# Mutating a nanobody against a PDZ domain-containing protein

The target was a PDZ domain-containing protein.

Target sequence: MSKSLKRKNHWTNKVHECVIERGQEGELGFEIRGGAESGHFPYLGEVKPGKVSYQSGKLVPEELVLEVNETPVAGLTIRDVLAVIKHCKDPIRIKCVKQGKLSS

Starting nanobody, numbered sequentially along the chain: EVQLVESGGGLVQPGGSLRLSCAASGFTFSDYWMSWVRQAPGKGLEWIGRIDTGGNTLYNPSLESLVTISRDNSKNTLYLQMNSLRAEDTATYYCAREGKAGGSGIPYGIAYWGQGTTVTVSS

A model of the two together, with the target as the first chain:
């Protein structure tokens, strides 16, 4: 969560957290799309039914991925986001927020 | 403390132009990539683009023809020039600081955001 934002009416009030574990084969169960190389923030793609091991919350397709385990990832390439996730131990905490227009 | 303060928002007619400013303080502005982000009323966040420390820009492809990002490191100020504005460009516009260029270890993205400045495009 950003340190600079404390206003009630700011979009940060809409951020939610999902906590997951990798599956037994190390799988995440969801895609990440977009990324800086495409001119977009990283966002959730397909969330495979039954393939995500939730501890709390839920992953909502098309939402922006803002943080992974306290590491900000907004503005990164997809490869960099995956690198951040790769260095995380379970459980993985993911903060997301509603995305605006999805442009191709 | 890091502070990002946007200004220059207001009411503008369709087809008009507007330049937004972001005053930065509390960090070495010239060392950081900076970006603009917007949020239309009731909608989610939309990335506009970024500018690196050398002044090179990267834009959201859907907005590339409408916007220009620039920076003045001597004034610690980031700018967003918007042209040919439409009602759909009505939004709160946020300045953001990205990760420091040349850092080591695991990369990280935007941790600091401004309070926003509101642009209303209406006839």
């Amino acid at each position: 969560m950003s340190k600079s934002l404390k206003r009630k009416n700011h979009w940060t009030n809409k951020v939610h957290e999902c906590v997951i574990e990798r599956g037994q084969e190390g799988e995440l169960g969801f895609e990440i799309r977009g990324g800086a190389e495409s001119g977009h923030f990283p966002y959730l793609g397909e969330v495979k039914p039954g393939k995500v091991s939730y501890q709390s919350g839920k992953l909502v397709p098309e939402e922006l991925v803002l943080e992974v385990n306290e590491t900000p990832v907004a503005g990164l390439t997809i490869r960099d986001v995956l690198a951040v996730i790769k260095h995380c131990k379970d459980p993985i905490r993911i903060k997301c927020v509603k995305q605006g227009k999805l442009s191709s | 403390e890091v502070q990002l303060v946007e200004s220059g928002g207001g009411l503008v007619q369709p087809g008009g132009s507007l330049r937004l400013s972001c005053a930065a303080s509390g960090f070495t502005f010239s060392d950081y990539w900076m970006s603009w982000v917007r949020q239309a009323p009731g909608k989610g966040l939309e990335w506009i683009g970024r500018i690196d420390t050398g002044g090179n820009t990267l834009y959201n492809p859907s907005l590339e023809s409408l916007v220009t990002i620039s920076r003045d490191n001597s004034k610690n100020t980031l700018y967003l020039q918007m042209n040919s504005l439409r009602a759909e460009d009505t939004a709160t516009y946020y300045c953001a600081r990205e990760g420091k260029a040349g850092g080591s270890g695991i990369p990280y993205g935007i941790a600091y955001w401004g309070q926003g400045t509101t642009v209303t495009v209406s006839s």

All structures and binding effects here were computed rather than measured, and may be mistaken.

## 1. Leucine at position 50

The first variant put leucine in place of Arg50 in the binder's CDR2, and predicted binding was much weaker than for the starting design. Arg50 had only grazed target Ala36 and Gly75, yet without it the nanobody could not be placed reliably on the target. Such light contacts did not explain so large a loss.

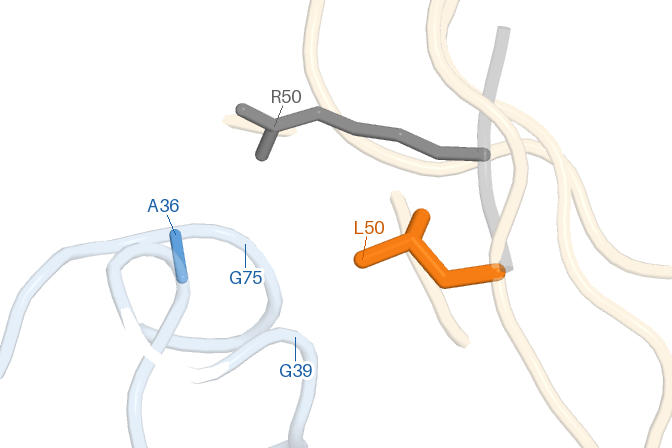
Leucine in place of Arg50, with the old side chain gray, the new one orange, and target Ala36, Gly39 and Gly75 blue. Dashes in these pictures mark polar contacts in a single prediction; the text follows the consensus of the predictions, so the two can differ.

## 2. Isoleucine at 109 and tryptophan at 110

Isoleucine in place of Gly109 and tryptophan in place of Ile110, both in CDR3, had a strongly negative predicted effect. The original residues had made backbone-to-backbone hydrogen bonds with target Pro72 and Ala74, respectively, and Ile110 had rested against target Phe41 and Ala74. The variant had no dependable binding pose. Backbones this close may have left little room for added bulk, though neither mutation could be blamed alone.

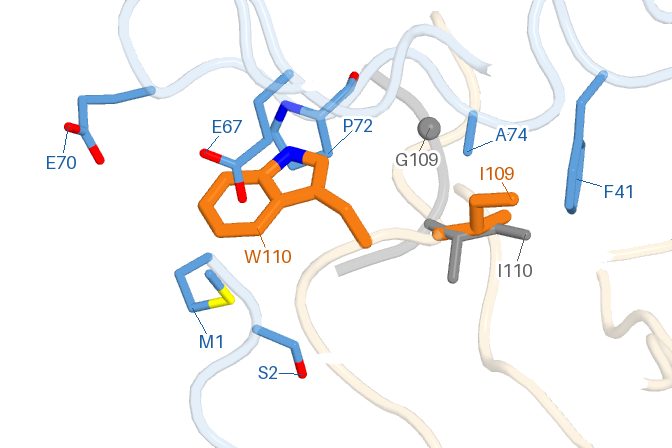
Isoleucine in place of Gly109 and tryptophan in place of Ile110, laid onto the earlier pose near target Phe41, Pro72 and Ala74.

## 3. Valine at position 109

With only valine in place of Gly109, the nanobody was far less likely to bind, by the model. Where glycine had bonded to the backbone of target Pro72, valine gave no convincing complex. Glycine lacks a side chain and adopts backbone angles that other residues resist, and either property may have mattered.

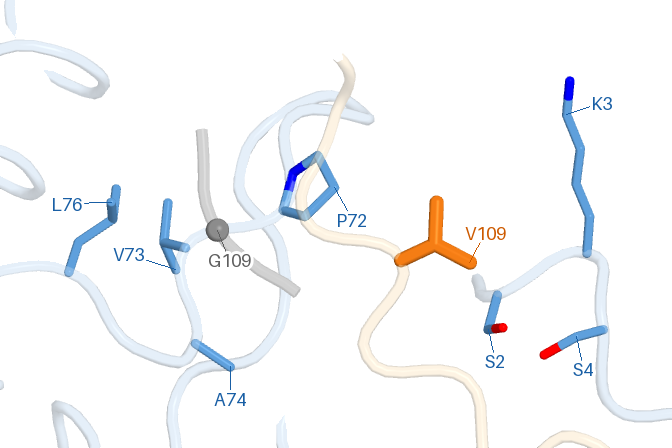
Valine in place of Gly109, laid onto the earlier pose near target Pro72, Val73, Ala74 and Leu76.

## 4. Glycine at 98 and tyrosine at 101

Glycine in place of Glu98 and tyrosine in place of Ala101, both in CDR3, improved predicted binding. Glu98 had brushed target Gly75, while Ala101 and both new residues made no persistent contact. Elsewhere, binder Trp33 settled against target Gly75, and binder Trp47 and Leu58 against target Ala36, although binder Glu88 lost its salt bridge to target Lys101.

The benefit was therefore probably indirect, perhaps through a change in loop shape, and could not be assigned to either mutation. This variant became the incumbent, the design on which further mutations were made.

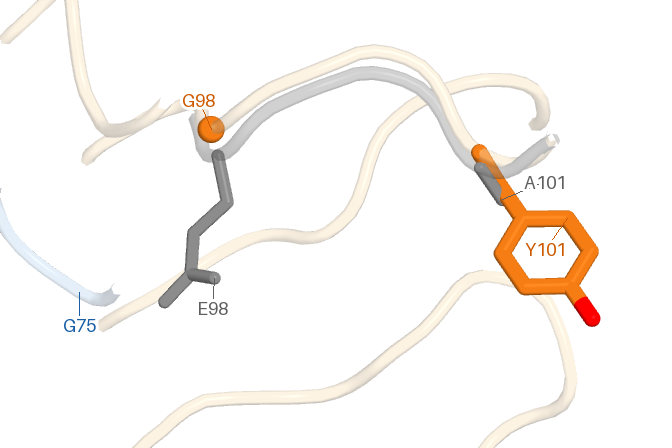
Glycine in place of Glu98 and tyrosine in place of Ala101, with target Gly75.

## 5. Valine at 109 in the new background

Valine in place of Gly109, now in the new incumbent, sharply reduced predicted binding. Valine lay against target Pro72 and Leu76, but the backbone hydrogen bond to Pro72 was gone. Binder Trp33 and Arg50 also lost interactions with target Gly75, as did binder Trp47 with target Ala36. The added hydrophobic contact apparently could not make up for a disturbed fit.

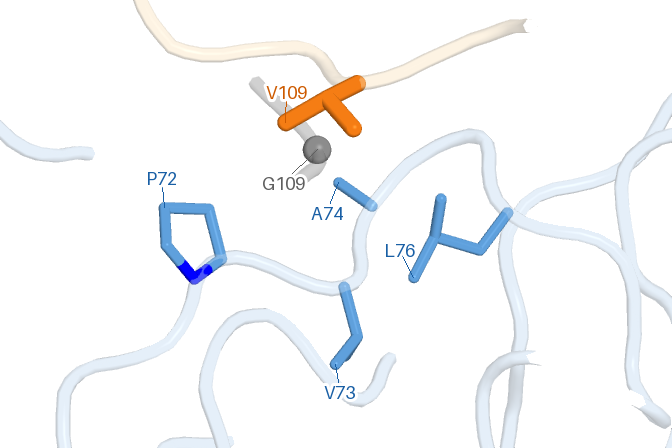
Valine in place of Gly109, beside target Pro72, Val73, Ala74 and Leu76.

## 6. Threonine at position 110

Predicted binding was stronger with threonine in place of Ile110. Isoleucine's packing against target Phe41 and Ala74 and its backbone bond to Ala74 gave way to glancing contact with target Glu70 and Pro72.

The nanobody shifted, bringing its Trp33, Gln39 and Lys43 against target Leu76, Trp11 and Lys101, respectively. Binder Leu45 lost contact with target Leu64 and its backbone bonds to target Lys98 and Gly100. The smaller, polar residue may have allowed a better overall seating. This variant became the incumbent.

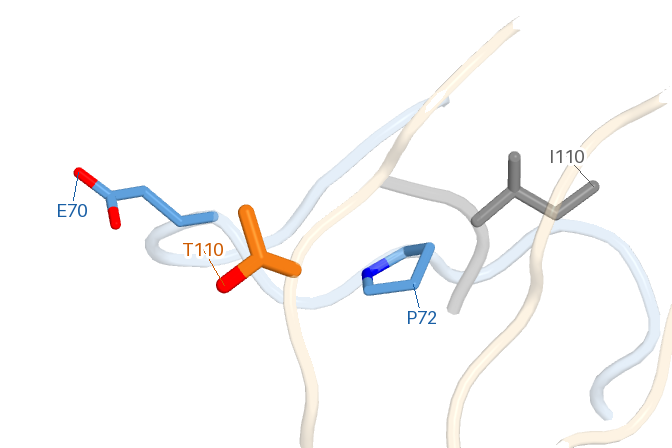
Threonine in place of Ile110 near target Glu70 and Pro72, with the old binder laid onto the new pose.

## 7. Aspartate at 33 and leucine at 50

Aspartate in place of Trp33 in CDR1, together with leucine in place of Arg50, made predicted binding much weaker. Trp33 had covered target Gly75 and Leu76 and hydrogen-bonded to the backbone of target Ala74. Arg50 had lain against Gly75 and bonded to its backbone. No reliable pose remained. Leucine at 50 had already done this alone in the starting design, so aspartate was not necessarily responsible.

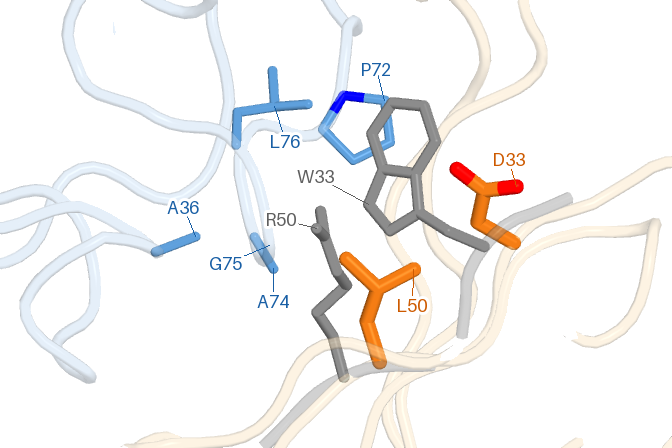
Aspartate in place of Trp33 and leucine in place of Arg50, near target Ala36, Ala74, Gly75 and Leu76.

## 8. Alanine at position 98

The predicted effect of alanine in place of Gly98 was strongly negative. Glycine had skimmed target Pro72, and alanine skimmed both Pro72 and Ala74. Farther away, binder Trp47 parted from target Ala36 and binder Pro107 from target Asp80. These distant losses suggested that glycine supported a particular conformation at the base of CDR3.

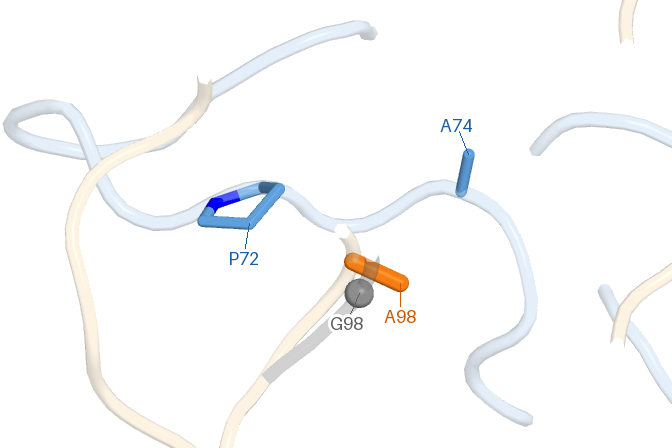
Alanine in place of Gly98, beside target Pro72 and Ala74.

## 9. Proline at position 101

Proline in place of Tyr101 reduced predicted binding. In the incumbent's pose, tyrosine touched and hydrogen-bonded to Asp80 on a target helix, whereas proline found no lasting partner. Binder Pro61 gained contact with target Ser38, but binder Lys43, Pro107 and Gln115 lost interactions with target Lys101, Asp80 and Arg7, respectively. Proline's constrained backbone may have mattered as much as the missing tyrosine side chain.

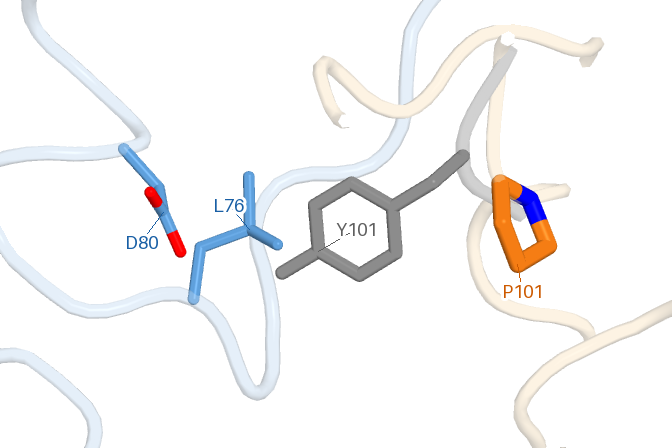
Proline in place of Tyr101, with target Leu76 and Asp80.

## 10. Serine at position 33

Serine in place of Trp33 left predicted binding essentially unchanged, and the incumbent was kept. Serine retained neither the ring's packing against target Gly75 and Leu76 nor its hydrogen bond to target Ala74. The bond from binder Arg50 to target Gly75 also disappeared. These interactions looked substantial but seemed to bring little net benefit.

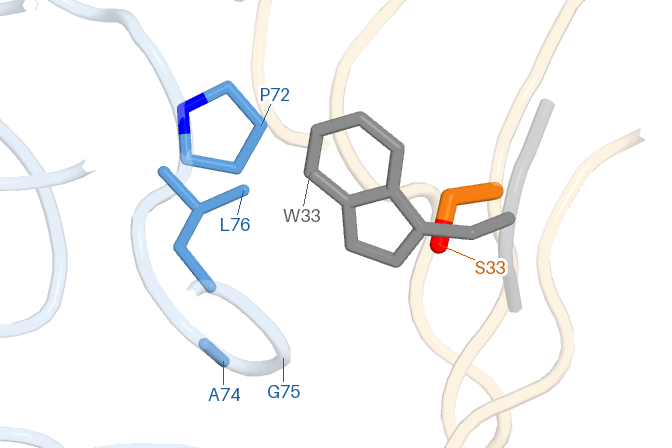
Serine in place of Trp33, near target Pro72, Ala74, Gly75 and Leu76.

## 11. Leucine at position 106

With leucine in place of Ile106 in CDR3, predicted binding was greatly reduced. Leucine kept the contact with target His87 and added target Ala83, while binder Leu45 regained target Leu64. However, binder Gln39 and Lys43 left target Trp11 and Lys101, and binder Arg50 lost its bond to target Gly75. Moving the side chain's branch point may have altered how the loop sat on the helix, although the local contacts did not explain the size of the loss.

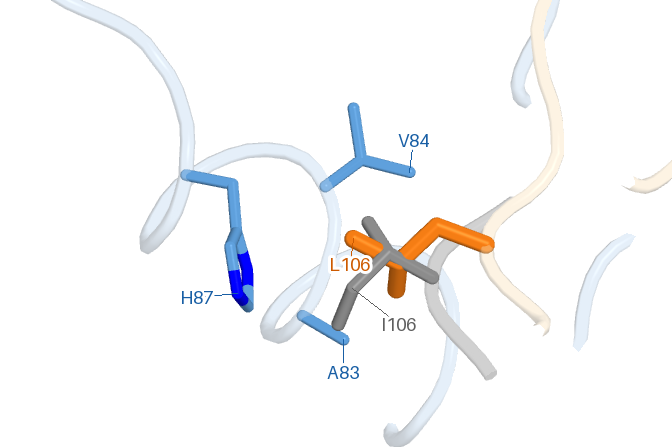
Leucine in place of Ile106, beside target Ala83, Val84 and His87.

## 12. Tyrosine at 110 and arginine at 111

Tyrosine in place of Thr110 and arginine in place of Ala111 made the nanobody much less likely to bind, by the model. Within CDR3, tyrosine reached target Phe41 and Ala74, as isoleucine once had. Arginine kept alanine's contact with target Pro72 but not with target Glu67.

The pose moved, gaining contacts with target Leu64 and His10 while separating binder Gln39, Lys43 and Trp47 from target Trp11, Lys101 and Ala36. Added bulk at either position could have displaced the nanobody.

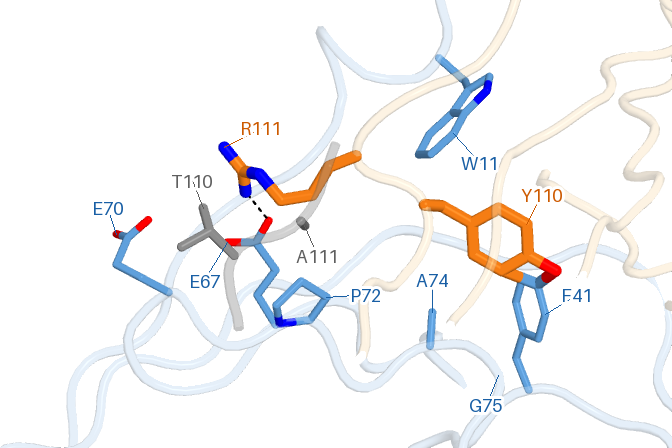
Tyrosine in place of Thr110 and arginine in place of Ala111, near target Phe41, Glu67, Pro72 and Ala74.

## 13. Threonine at 98 and serine at 109

Threonine in place of Gly98, combined with serine in place of Gly109, had a large negative predicted effect. Both glycines had only brushed the target around Pro72, whereas threonine pressed against target Ala74 and serine against Pro72. In the binder's framework, Gln39 lost contact with target Trp11, and Tyr94 its hydrogen bond to target His10. Closer local packing seemed to come at the expense of the wider fit, with each mutation's share unknown.

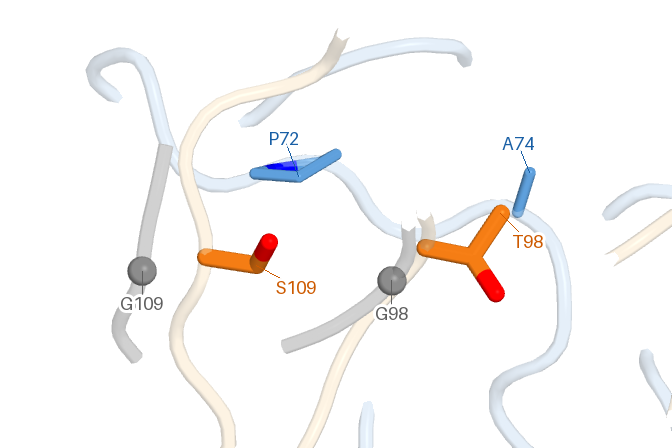
Threonine in place of Gly98 and serine in place of Gly109, with target Pro72 and Ala74.

## 14. Glutamine at position 98

Predicted binding was weaker with glutamine in place of Gly98. Glycine's light touch on target Pro72 was exchanged for a hydrogen bond to the backbone of target Ala74. Meanwhile, binder Trp33, Trp47 and Arg50 lost packing against target Leu76, Ala36 and Gly75, respectively. Glutamine cost less than the smaller alanine, so bulk alone was not the explanation. Its new bond may have partly offset the loss of glycine's backbone freedom.

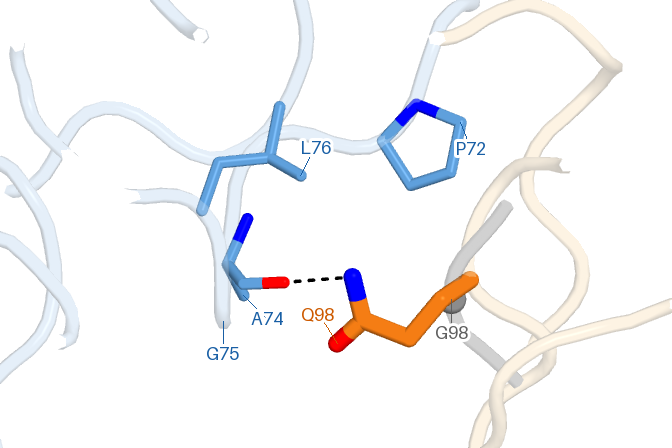
Glutamine in place of Gly98, near target Pro72, Ala74, Gly75 and Leu76.

## 15. Arginine at position 111

On its own, arginine in place of Ala111 greatly reduced predicted binding. Alanine had nestled against target Glu67 and Pro72, but arginine held no stable contact, despite a charge complementary to the glutamate's. The nanobody moved, bringing its Asn60 to target Gly39 and drawing its Trp33, Lys43 and Arg50 away from target Leu76, Lys101 and Gly75. The site probably lacked room for a long side chain.

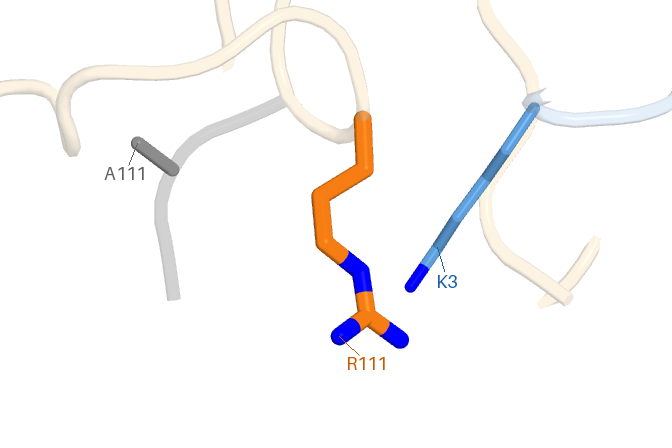
Arginine in place of Ala111, with target Lys3 and the old binder laid onto the new pose.

## 16. Tyrosine at position 107

Tyrosine in place of Pro107 in CDR3 had a positive predicted effect. It kept proline's contacts with target Leu76 and Val84 and traded target Asp80 for Thr71, to which the backbone of binder Gly109 now hydrogen-bonded. The bonds from binder Arg50 to target Gly75 and from binder Tyr101 to target Asp80 were lost, so neither appeared essential. The aromatic ring may have suited this largely hydrophobic patch, or removing proline may have relaxed the loop. This variant became the incumbent.

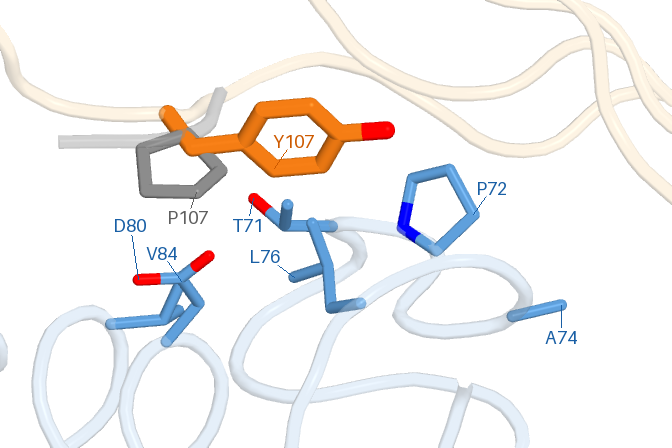
Tyrosine in place of Pro107, among target Thr71, Leu76, Asp80 and Val84.

## The final design and what the target favored

Variant 16 was the best overall, with much stronger predicted binding than the starting design and a confidently modelled interface. It carried the mutations to Gly98, Tyr101, Tyr107 and Thr110.

Final sequence: EVQLVESGGGLVQPGGSLRLSCAASGFTFSDYWMSWVRQAPGKGLEWIGRIDTGGNTLYNPSLESLVTISRDNSKNTLYLQMNSLRAEDTATYYCARGGKYGGSGIYYGTAYWGQGTTVTVSS

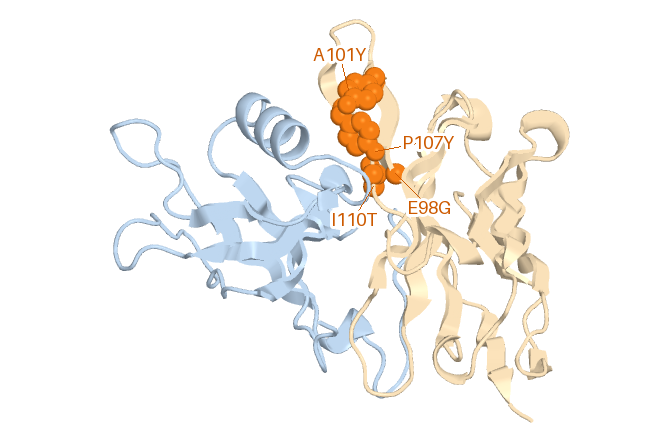
The whole final complex, with the target pale blue, the binder pale orange and the side chains that differ from the start as orange spheres.

The predictions favored a CDR3 with small residues along target Glu70 to Pro72: glycine at binder positions 98 and 109, threonine at 110 and alanine at 111. Larger side chains suited the neighbouring surface, with binder Ile106 against target His87 and binder Tyr107 across target Thr71, Leu76 and Val84. Tyrosine was preferred to proline at binder position 101, and arginine to leucine at 50, while position 33 tolerated serine.

The framework supplied much of the remaining interface, although it was never mutated. Binder Val37, Leu45 and Trp47 met target Phe41, and binder Gln39, Leu45, Tyr94 and Trp113 gathered around target Trp11, suggesting a preference for mostly hydrophobic and aromatic partners there.

The predictions argued against replacing the glycines at 98 and 109, placing arginine at 111, or treating leucine as interchangeable with isoleucine at 106. They appeared to favor the fit of the whole nanobody over extra contacts at any one residue.